Interviewer: The target is a WGR domain-containing protein from Rickettsia: MAYYWTKDHKYYRLTTQDNLFGTTDLICSWGTLYSNQGNYKVIHCNSQYEIDTHIKRITKIRKARGYILIHTNKA

The starting antibody Fv, numbered sequentially along each chain, is: VH: QVQLVQSGAEVKKPGASVKVSCKAFGYTFTSNNIHWVRQAPGQGLEWVGWINPNSGRTRYAQKFQGRVTMTRDTSISTAYMELSRLRSDDTAVYYCARFFYTKDDKQKDYWGQGTMVTVSS VL: DIQMTQSPSSVSASVGDRVTIACQASQSILNHFNWYQQRPGKAPQLLIYKASTLESGVPSRFSGSGSGTDFTLTINSLQPEDFATYYCQQPFTQPGTFGGGTKLEIK

Backbone model:
Amino acid sequence: MAYYWTKDHKYYRLTTQDNLFGTTDLICSWGTLYSNQGNYKVIHCNSQYEIDTHIKRITKIRKARGYILIHTNKA
Amino acid sequence: QVQLVQSGAEVKKPGASVKVSCKAFGYTFTSNNIHWVRQAPGQGLEWVGWINPNSGRTRYAQKFQGRVTMTRDTSISTAYMELSRLRSDDTAVYYCARFFYTKDDKQKDYWGQGTMVTVSS
Amino acid sequence: DIQMTQSPSSVSASVGDRVTIACQASQSILNHFNWYQQRPGKAPQLLIYKASTLESGVPSRFSGSGSGTDFTLTINSLQPEDFATYYCQQPFTQPGTFGGGTKLEIK
């Protein structure tokens, strides 16, 4: 699962990772396009409900900040 | 207090099977996966797999696919690992463990005391 | 699978010494990285998680650092109870993998 937003020369990316414990991590990363530097944050999710809730929240925040969704790859 | 208590040491011949138990105390057994990790004498730690005690679903390391079976009995809060077609290089201490993330993003680990399995002719 | 390469395999040190242990992941695991301490005859115990966060009850002489692929454990002012084997481990993905271990021995 992946979401990719941009605003000007900035990006925000959200992906999922199945971790060792049998649960899902949301990996959020952001930075400036064409840069080798960026930041990330991880959200540990124990259910699909938690995954969906965080995606809705992040989508709302990105839209409010003027980001445009470029691509999504839903599972 | 949270505790994982394992069955006693086993001595087996090559080609046999062994079944190790792990009984959980002090928490809701079905809330998190039970992992199995082994350690050959003088060697490092090796992840074998996990079982979800609620669903019974399992995941095994590729090395053990086809030889390991993990089961559980929720009525007695006990997980099991069975390893078949034993070889001398299966001689190890076998640990059960519980790993999880808390809601405030802390990792918690609880380990059983280990079960020595010796495979010799 | 993610390989965890740990070095050195053993260290001889004296009480009061500063010791540094390294671990390298074969691909980025962000900060999803643990250190375990194992005393002889005992199960491993979580020492540090998320690369740098000390588990409850772990003395402040222990510290962890790193992100991505390169991680270190530092023990400042080594104490007698610190002579043990230390393992790195990644919980980022399955299968879970451990480093080969570092045995810390009294000189």

Designer: Every structure and binding outcome here is a computed prediction, not a measurement.

Interviewer: The first step combines heavy-chain Y101W and D105I with light-chain T93L and P95A. What happens?

Designer: Heavy-chain Y101 rests against target F21 and H44, and D105 hydrogen-bonds to that histidine. Light-chain T93 hydrogen-bonds to target Q17, while P95 grazes target L20. The variant ranks far worse, so the start remains the parent. No reliable complex emerges, and this step cannot separate the four mutations.

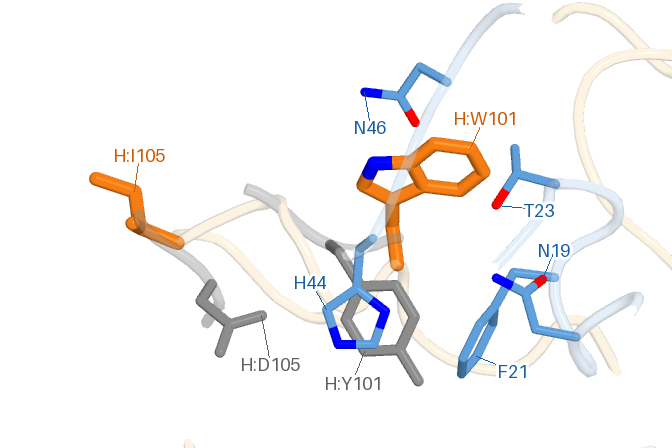
Heavy-chain Y101W and D105I, with old side chains gray, new ones orange, and target residues including F21 and H44 blue. Dashes in these pictures mark polar contacts in a single prediction; only those that persist from model to model count as bonds in the text.

Interviewer: What about light-chain F92N?

Designer: The phenylalanine lies against target Q17 and I27. Predicted affinity is lower with asparagine. The binding geometry is uncertain, but a small polar group probably cannot replace the ring's packing.

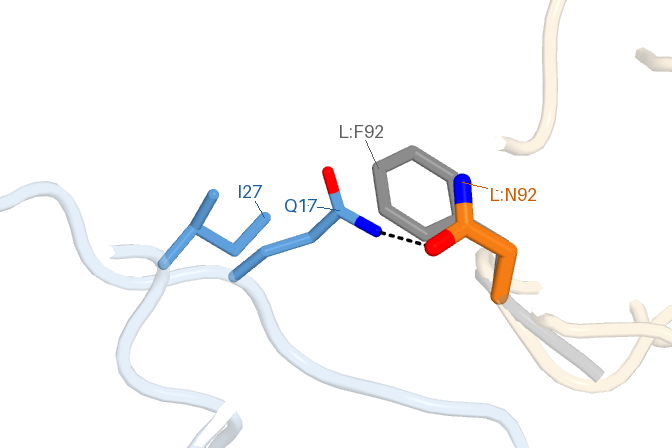
Light-chain F92N beside target Q17 and I27.

Interviewer: And heavy-chain H35W and D105K with light-chain N31I and Q94W?

Designer: Heavy-chain H35 contacts target L20, and D105 bonds to target H44. Light-chain N31 brushes target Y40, while Q94 touches target N19 and L20 and hydrogen-bonds to the former's backbone. Computed binding goes down sharply, leaving no dependable structure. The tryptophans might crowd target L20, though no mutation is isolated.

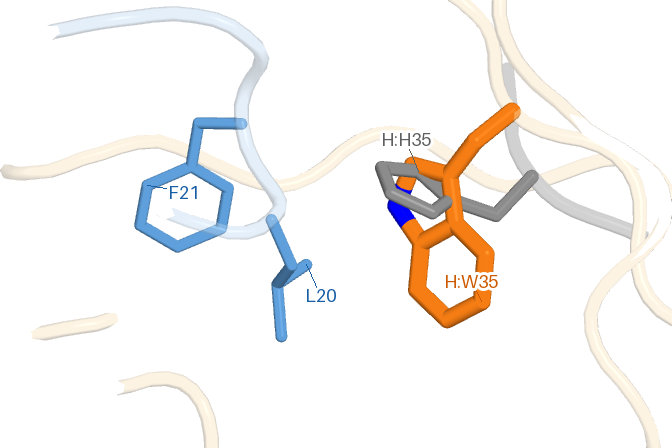
Heavy-chain H35W near target L20 and F21.

Interviewer: What does heavy-chain F100Y do?

Designer: That phenylalanine only skims target F21. The ranking is essentially unchanged, and the parent stays. Tyrosine is just as peripheral, which may explain why. Heavy-chain D105 trades its hydrogen bond to target H44 for simple packing.

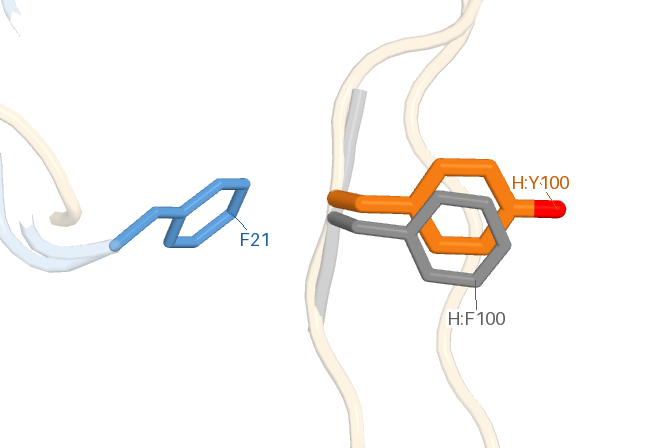
Heavy-chain F100Y with target F21.

Interviewer: How does light-chain T93L fare alone?

Designer: It removes the threonine that bonds to target Q17. The predicted effect is strongly negative. The new contacts are unclear, but I infer that this spot prefers a small polar side chain. This mutation could be enough to explain the first step.

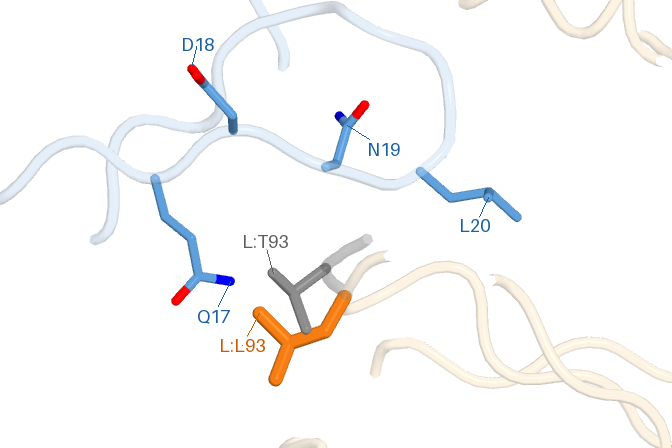
Light-chain T93L beside target Q17, D18, N19 and L20.

Interviewer: And heavy-chain N33Y?

Designer: The asparagine hydrogen-bonds to the backbone of target F21. With tyrosine, the antibody is predicted to bind more weakly. Its placement is unresolved, though the long ring probably cannot reproduce that close bond.

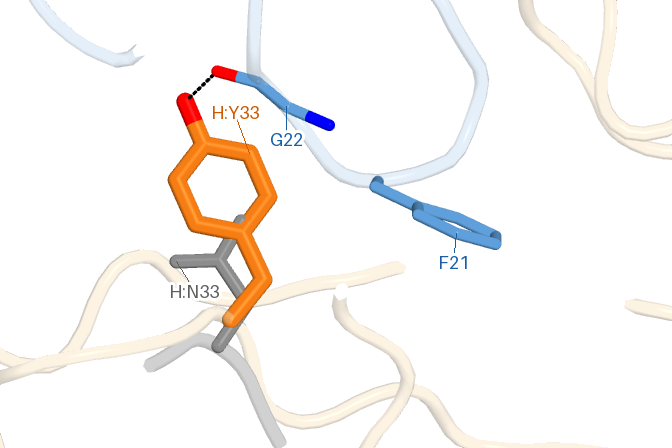
Heavy-chain N33Y near target F21 and G22.

Interviewer: What about light-chain P91T?

Designer: The proline touches target L20 and F21 and forms a backbone-to-backbone hydrogen bond with that leucine. The variant ranks better and becomes the parent. Threonine keeps those contacts, light-chain H32 gains a hydrogen bond to target D25, and the light-chain F92 backbone gains one to target Q17. Light-chain Q94 stops packing against target N19. Removing proline's constraint may let the loop settle more favorably.

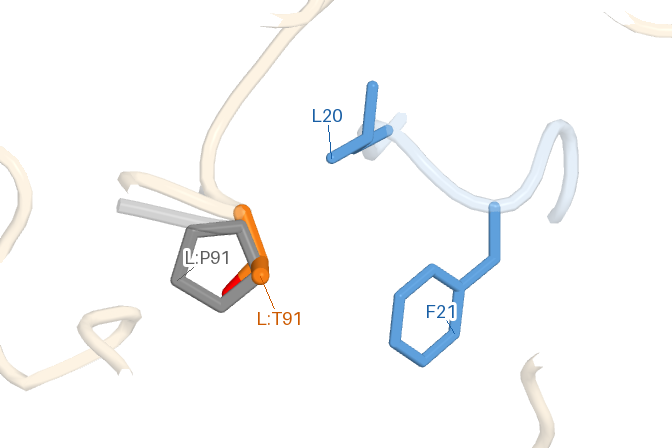
Light-chain P91T with target L20 and F21.

Interviewer: What follows from heavy-chain F99G?

Designer: This ring presses against target F21. Predicted affinity is much lower, with no trustworthy arrangement to inspect. Glycine has no side chain, so it presumably leaves a hollow beside the target's ring.

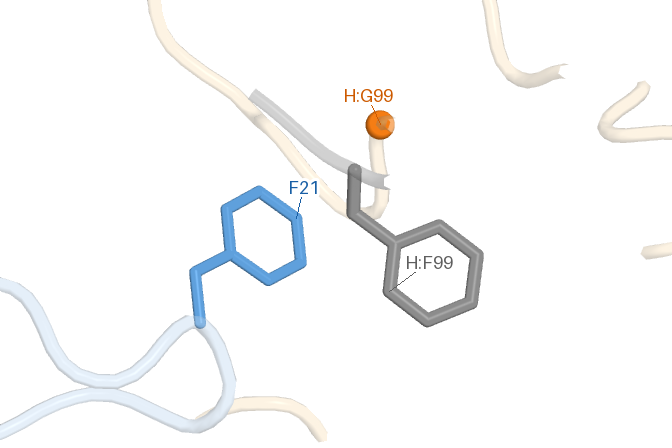
Heavy-chain F99G laid onto the parent's pose, beside target F21.

Interviewer: Suppose heavy-chain F100Y, Y101F and D105N come with light-chain G96T?

Designer: Heavy-chain F100 skims target F21, Y101 contacts target F21 and H44, and D105 bonds to that histidine. Light-chain G96 just reaches target L20. The combination ranks far worse and has no well-defined binding mode. F100Y alone is neutral in the earlier parent, so suspicion falls on the other mutations or their interplay.

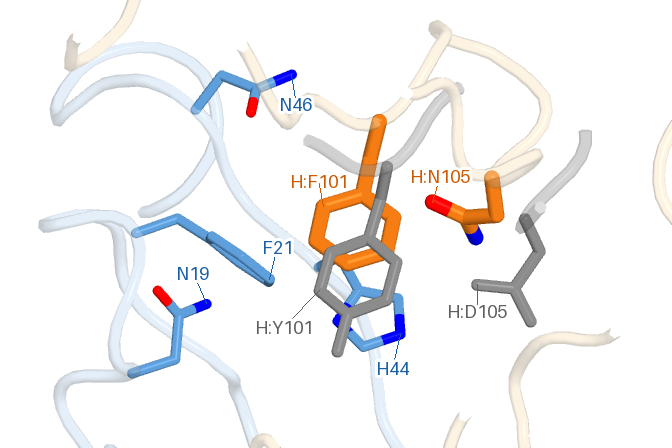
Heavy-chain Y101F and D105N near target N19, F21, H44 and N46.

Interviewer: And heavy-chain Y101I?

Designer: The tyrosine lies against target F21 and H44. Computed binding holds about level, so the parent keeps tyrosine. Isoleucine touches both residues, suggesting that this packing needs no aromatic ring. Heavy-chain D105 again loses its bond to target H44 without evident cost.

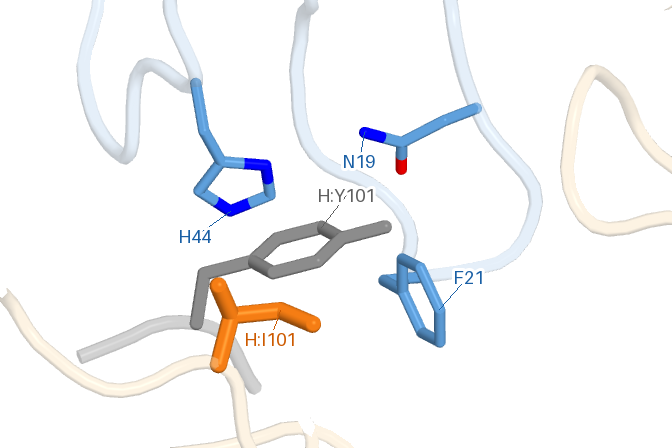
Heavy-chain Y101I with target N19, F21 and H44.

Interviewer: What about heavy-chain F99L and Q107L with light-chain H32Y and F33L?

Designer: Both heavy-chain residues contact target F21. Light-chain H32 bonds to target D25 and touches target V42, while F33 has no consistent target contact. The predicted effect is positive, and all four mutations enter the parent.

Both heavy-chain leucines meet target F21, plausibly giving it a snug nonpolar surround. Light-chain Y32 keeps the histidine's contacts and adds packing against target D25, and the light-chain N31 backbone bonds to target Y40. Meanwhile, light-chain F92 loses its packing with target I27, and light-chain T93 its bond to target Q17. No single mutation can take the credit.

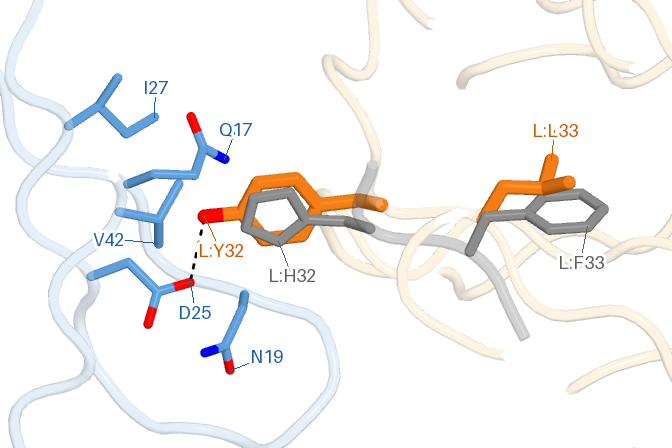
Light-chain H32Y and F33L with target residues including D25, I27 and V42.

Interviewer: How does light-chain T93N compare?

Designer: In this parent, the threonine only brushes target Q17 through L20. Predicted affinity is about the same, and threonine stays. Asparagine makes equally faint contacts. Its polarity may be why it is tolerated where leucine is not, although the parents differ.

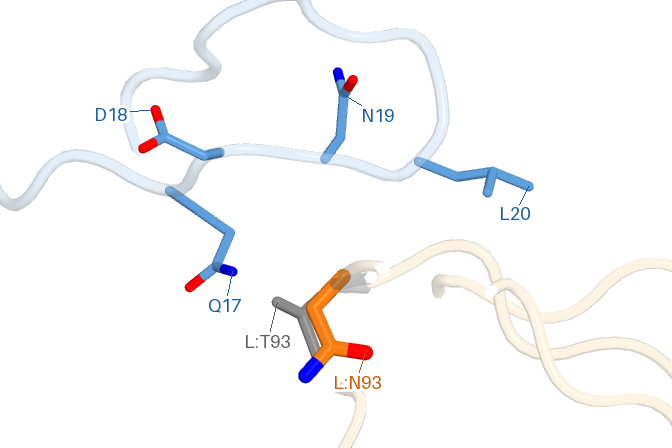
Light-chain T93N beside target Q17, D18, N19 and L20.

Interviewer: And light-chain F92Q?

Designer: The phenylalanine now packs against target Q17 and bonds to it through the antibody backbone. The variant is predicted to bind much more weakly. Glutamine still touches that residue, but the bond disappears. Together with F92N, this suggests that a polar amide is a poor substitute for the broad ring.

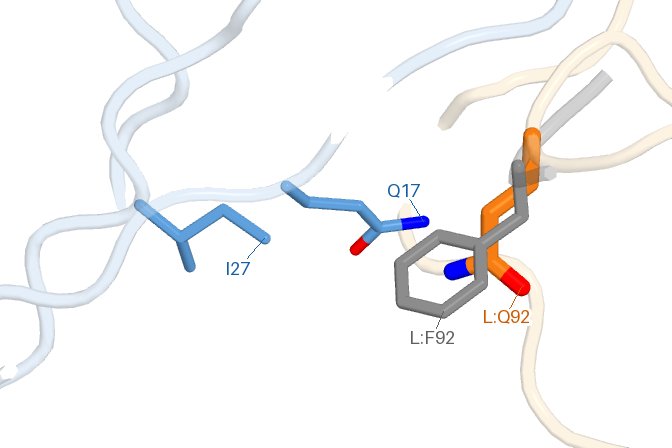
Light-chain F92Q near target Q17 and I27.

Interviewer: What does heavy-chain H35D do?

Designer: The histidine sits against target L20. Computed binding goes down steeply. The complex is too uncertain to read, but burying a negative charge beside leucine is likely costly.

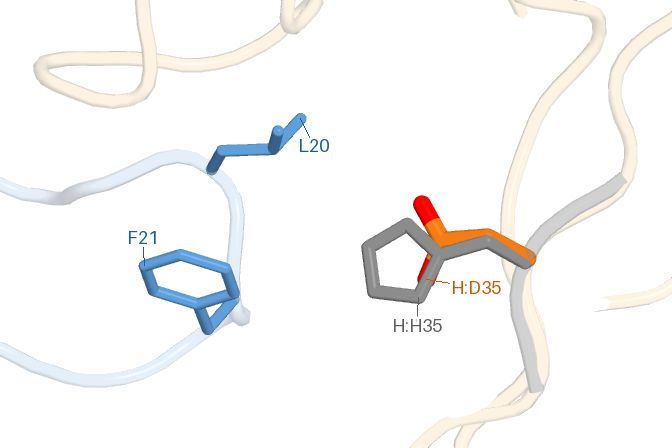
Heavy-chain H35D laid onto the parent's pose, with target L20 and F21.

Interviewer: And heavy-chain H35F?

Designer: It replaces the same histidine against target L20, and ranks far worse. Phenylalanine contacts target F21 instead, and light-chain Q94 loses its bond to the target N19 backbone. A ring alone seems insufficient here; histidine's size and polarity may both matter.

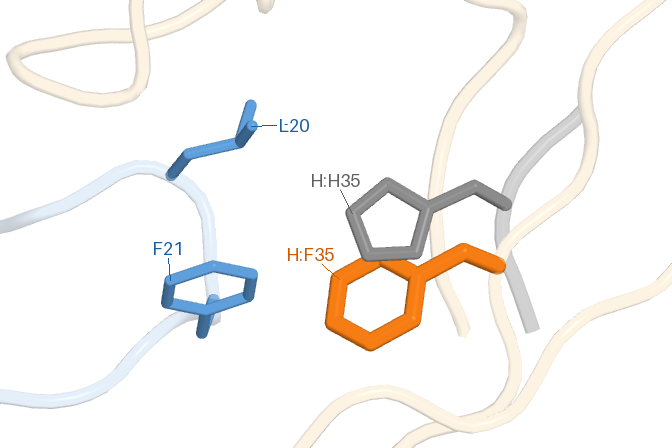
Heavy-chain H35F beside target L20 and F21.

Interviewer: What about light-chain Y32N?

Designer: The tyrosine hydrogen-bonds to target D25 and packs against target D25 and V42. Predicted affinity is higher with asparagine, making this the new parent. The new residue only grazes target D25, V42 and H44, so its own contacts don't explain the gain. Elsewhere, heavy-chain Y101 gains a hydrogen bond to target H44, and light-chain F92 regains target I27 while losing its backbone bond to target Q17. A smaller residue may let its neighbors fit better.

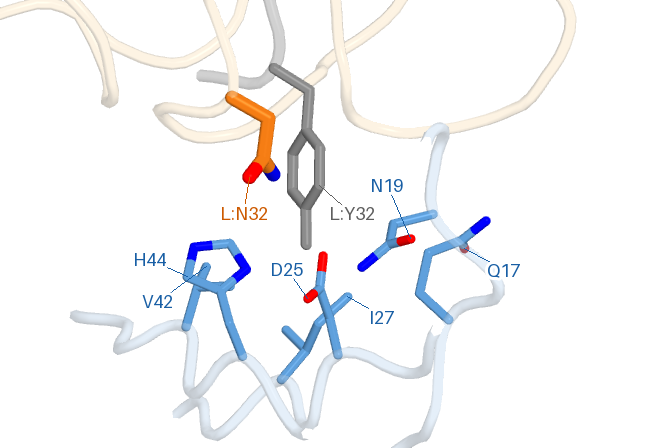
Light-chain Y32N with target residues including D25, V42 and H44.

Interviewer: Which design ranks best overall?

Designer: The one carrying heavy-chain F99L and Q107L with light-chain H32N, F33L and P91T. It ranks far better than the start, and its interface is predicted with confidence.

Its sequence is: VH: QVQLVQSGAEVKKPGASVKVSCKAFGYTFTSNNIHWVRQAPGQGLEWVGWINPNSGRTRYAQKFQGRVTMTRDTSISTAYMELSRLRSDDTAVYYCARLFYTKDDKLKDYWGQGTMVTVSS VL: DIQMTQSPSSVSASVGDRVTIACQASQSILNNLNWYQQRPGKAPQLLIYKASTLESGVPSRFSGSGSGTDFTLTINSLQPEDFATYYCQQTFTQPGTFGGGTKLEIK

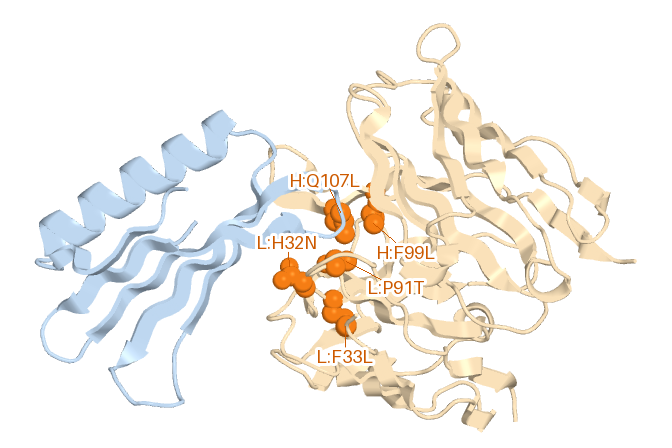
The whole final complex, with the target pale blue, the antibody pale orange and side chains that differ from the start as orange spheres.

Interviewer: So what does this target want from a binder?

Designer: The predictions favor enclosing its loop residues L20 and F21. Heavy-chain H35 and W47 meet the leucine, with histidine preferred over the replacements tried. Heavy-chain L99, Y101 and L107 give the phenylalanine nonpolar surface, and isoleucine also serves at 101. Light-chain T91 touches both target residues and is favored over proline. Its backbone, along with heavy-chain N33 and W50 and light-chain Q94, hydrogen-bonds to the target backbone from N19 to F21.

Along the target's strands, the predictions favor a ring at light-chain 92 against target Q17 and I27, and small polar residues at light-chain 32 and 93. Light-chain L30 covers target I27, Y40 and V42, while light-chain N31 and S67 bond to that tyrosine.

They disfavor aspartate or phenylalanine at heavy-chain 35, tyrosine's bulk at heavy-chain 33, a missing side chain at heavy-chain 99, amides at light-chain 92 and leucine at light-chain 93.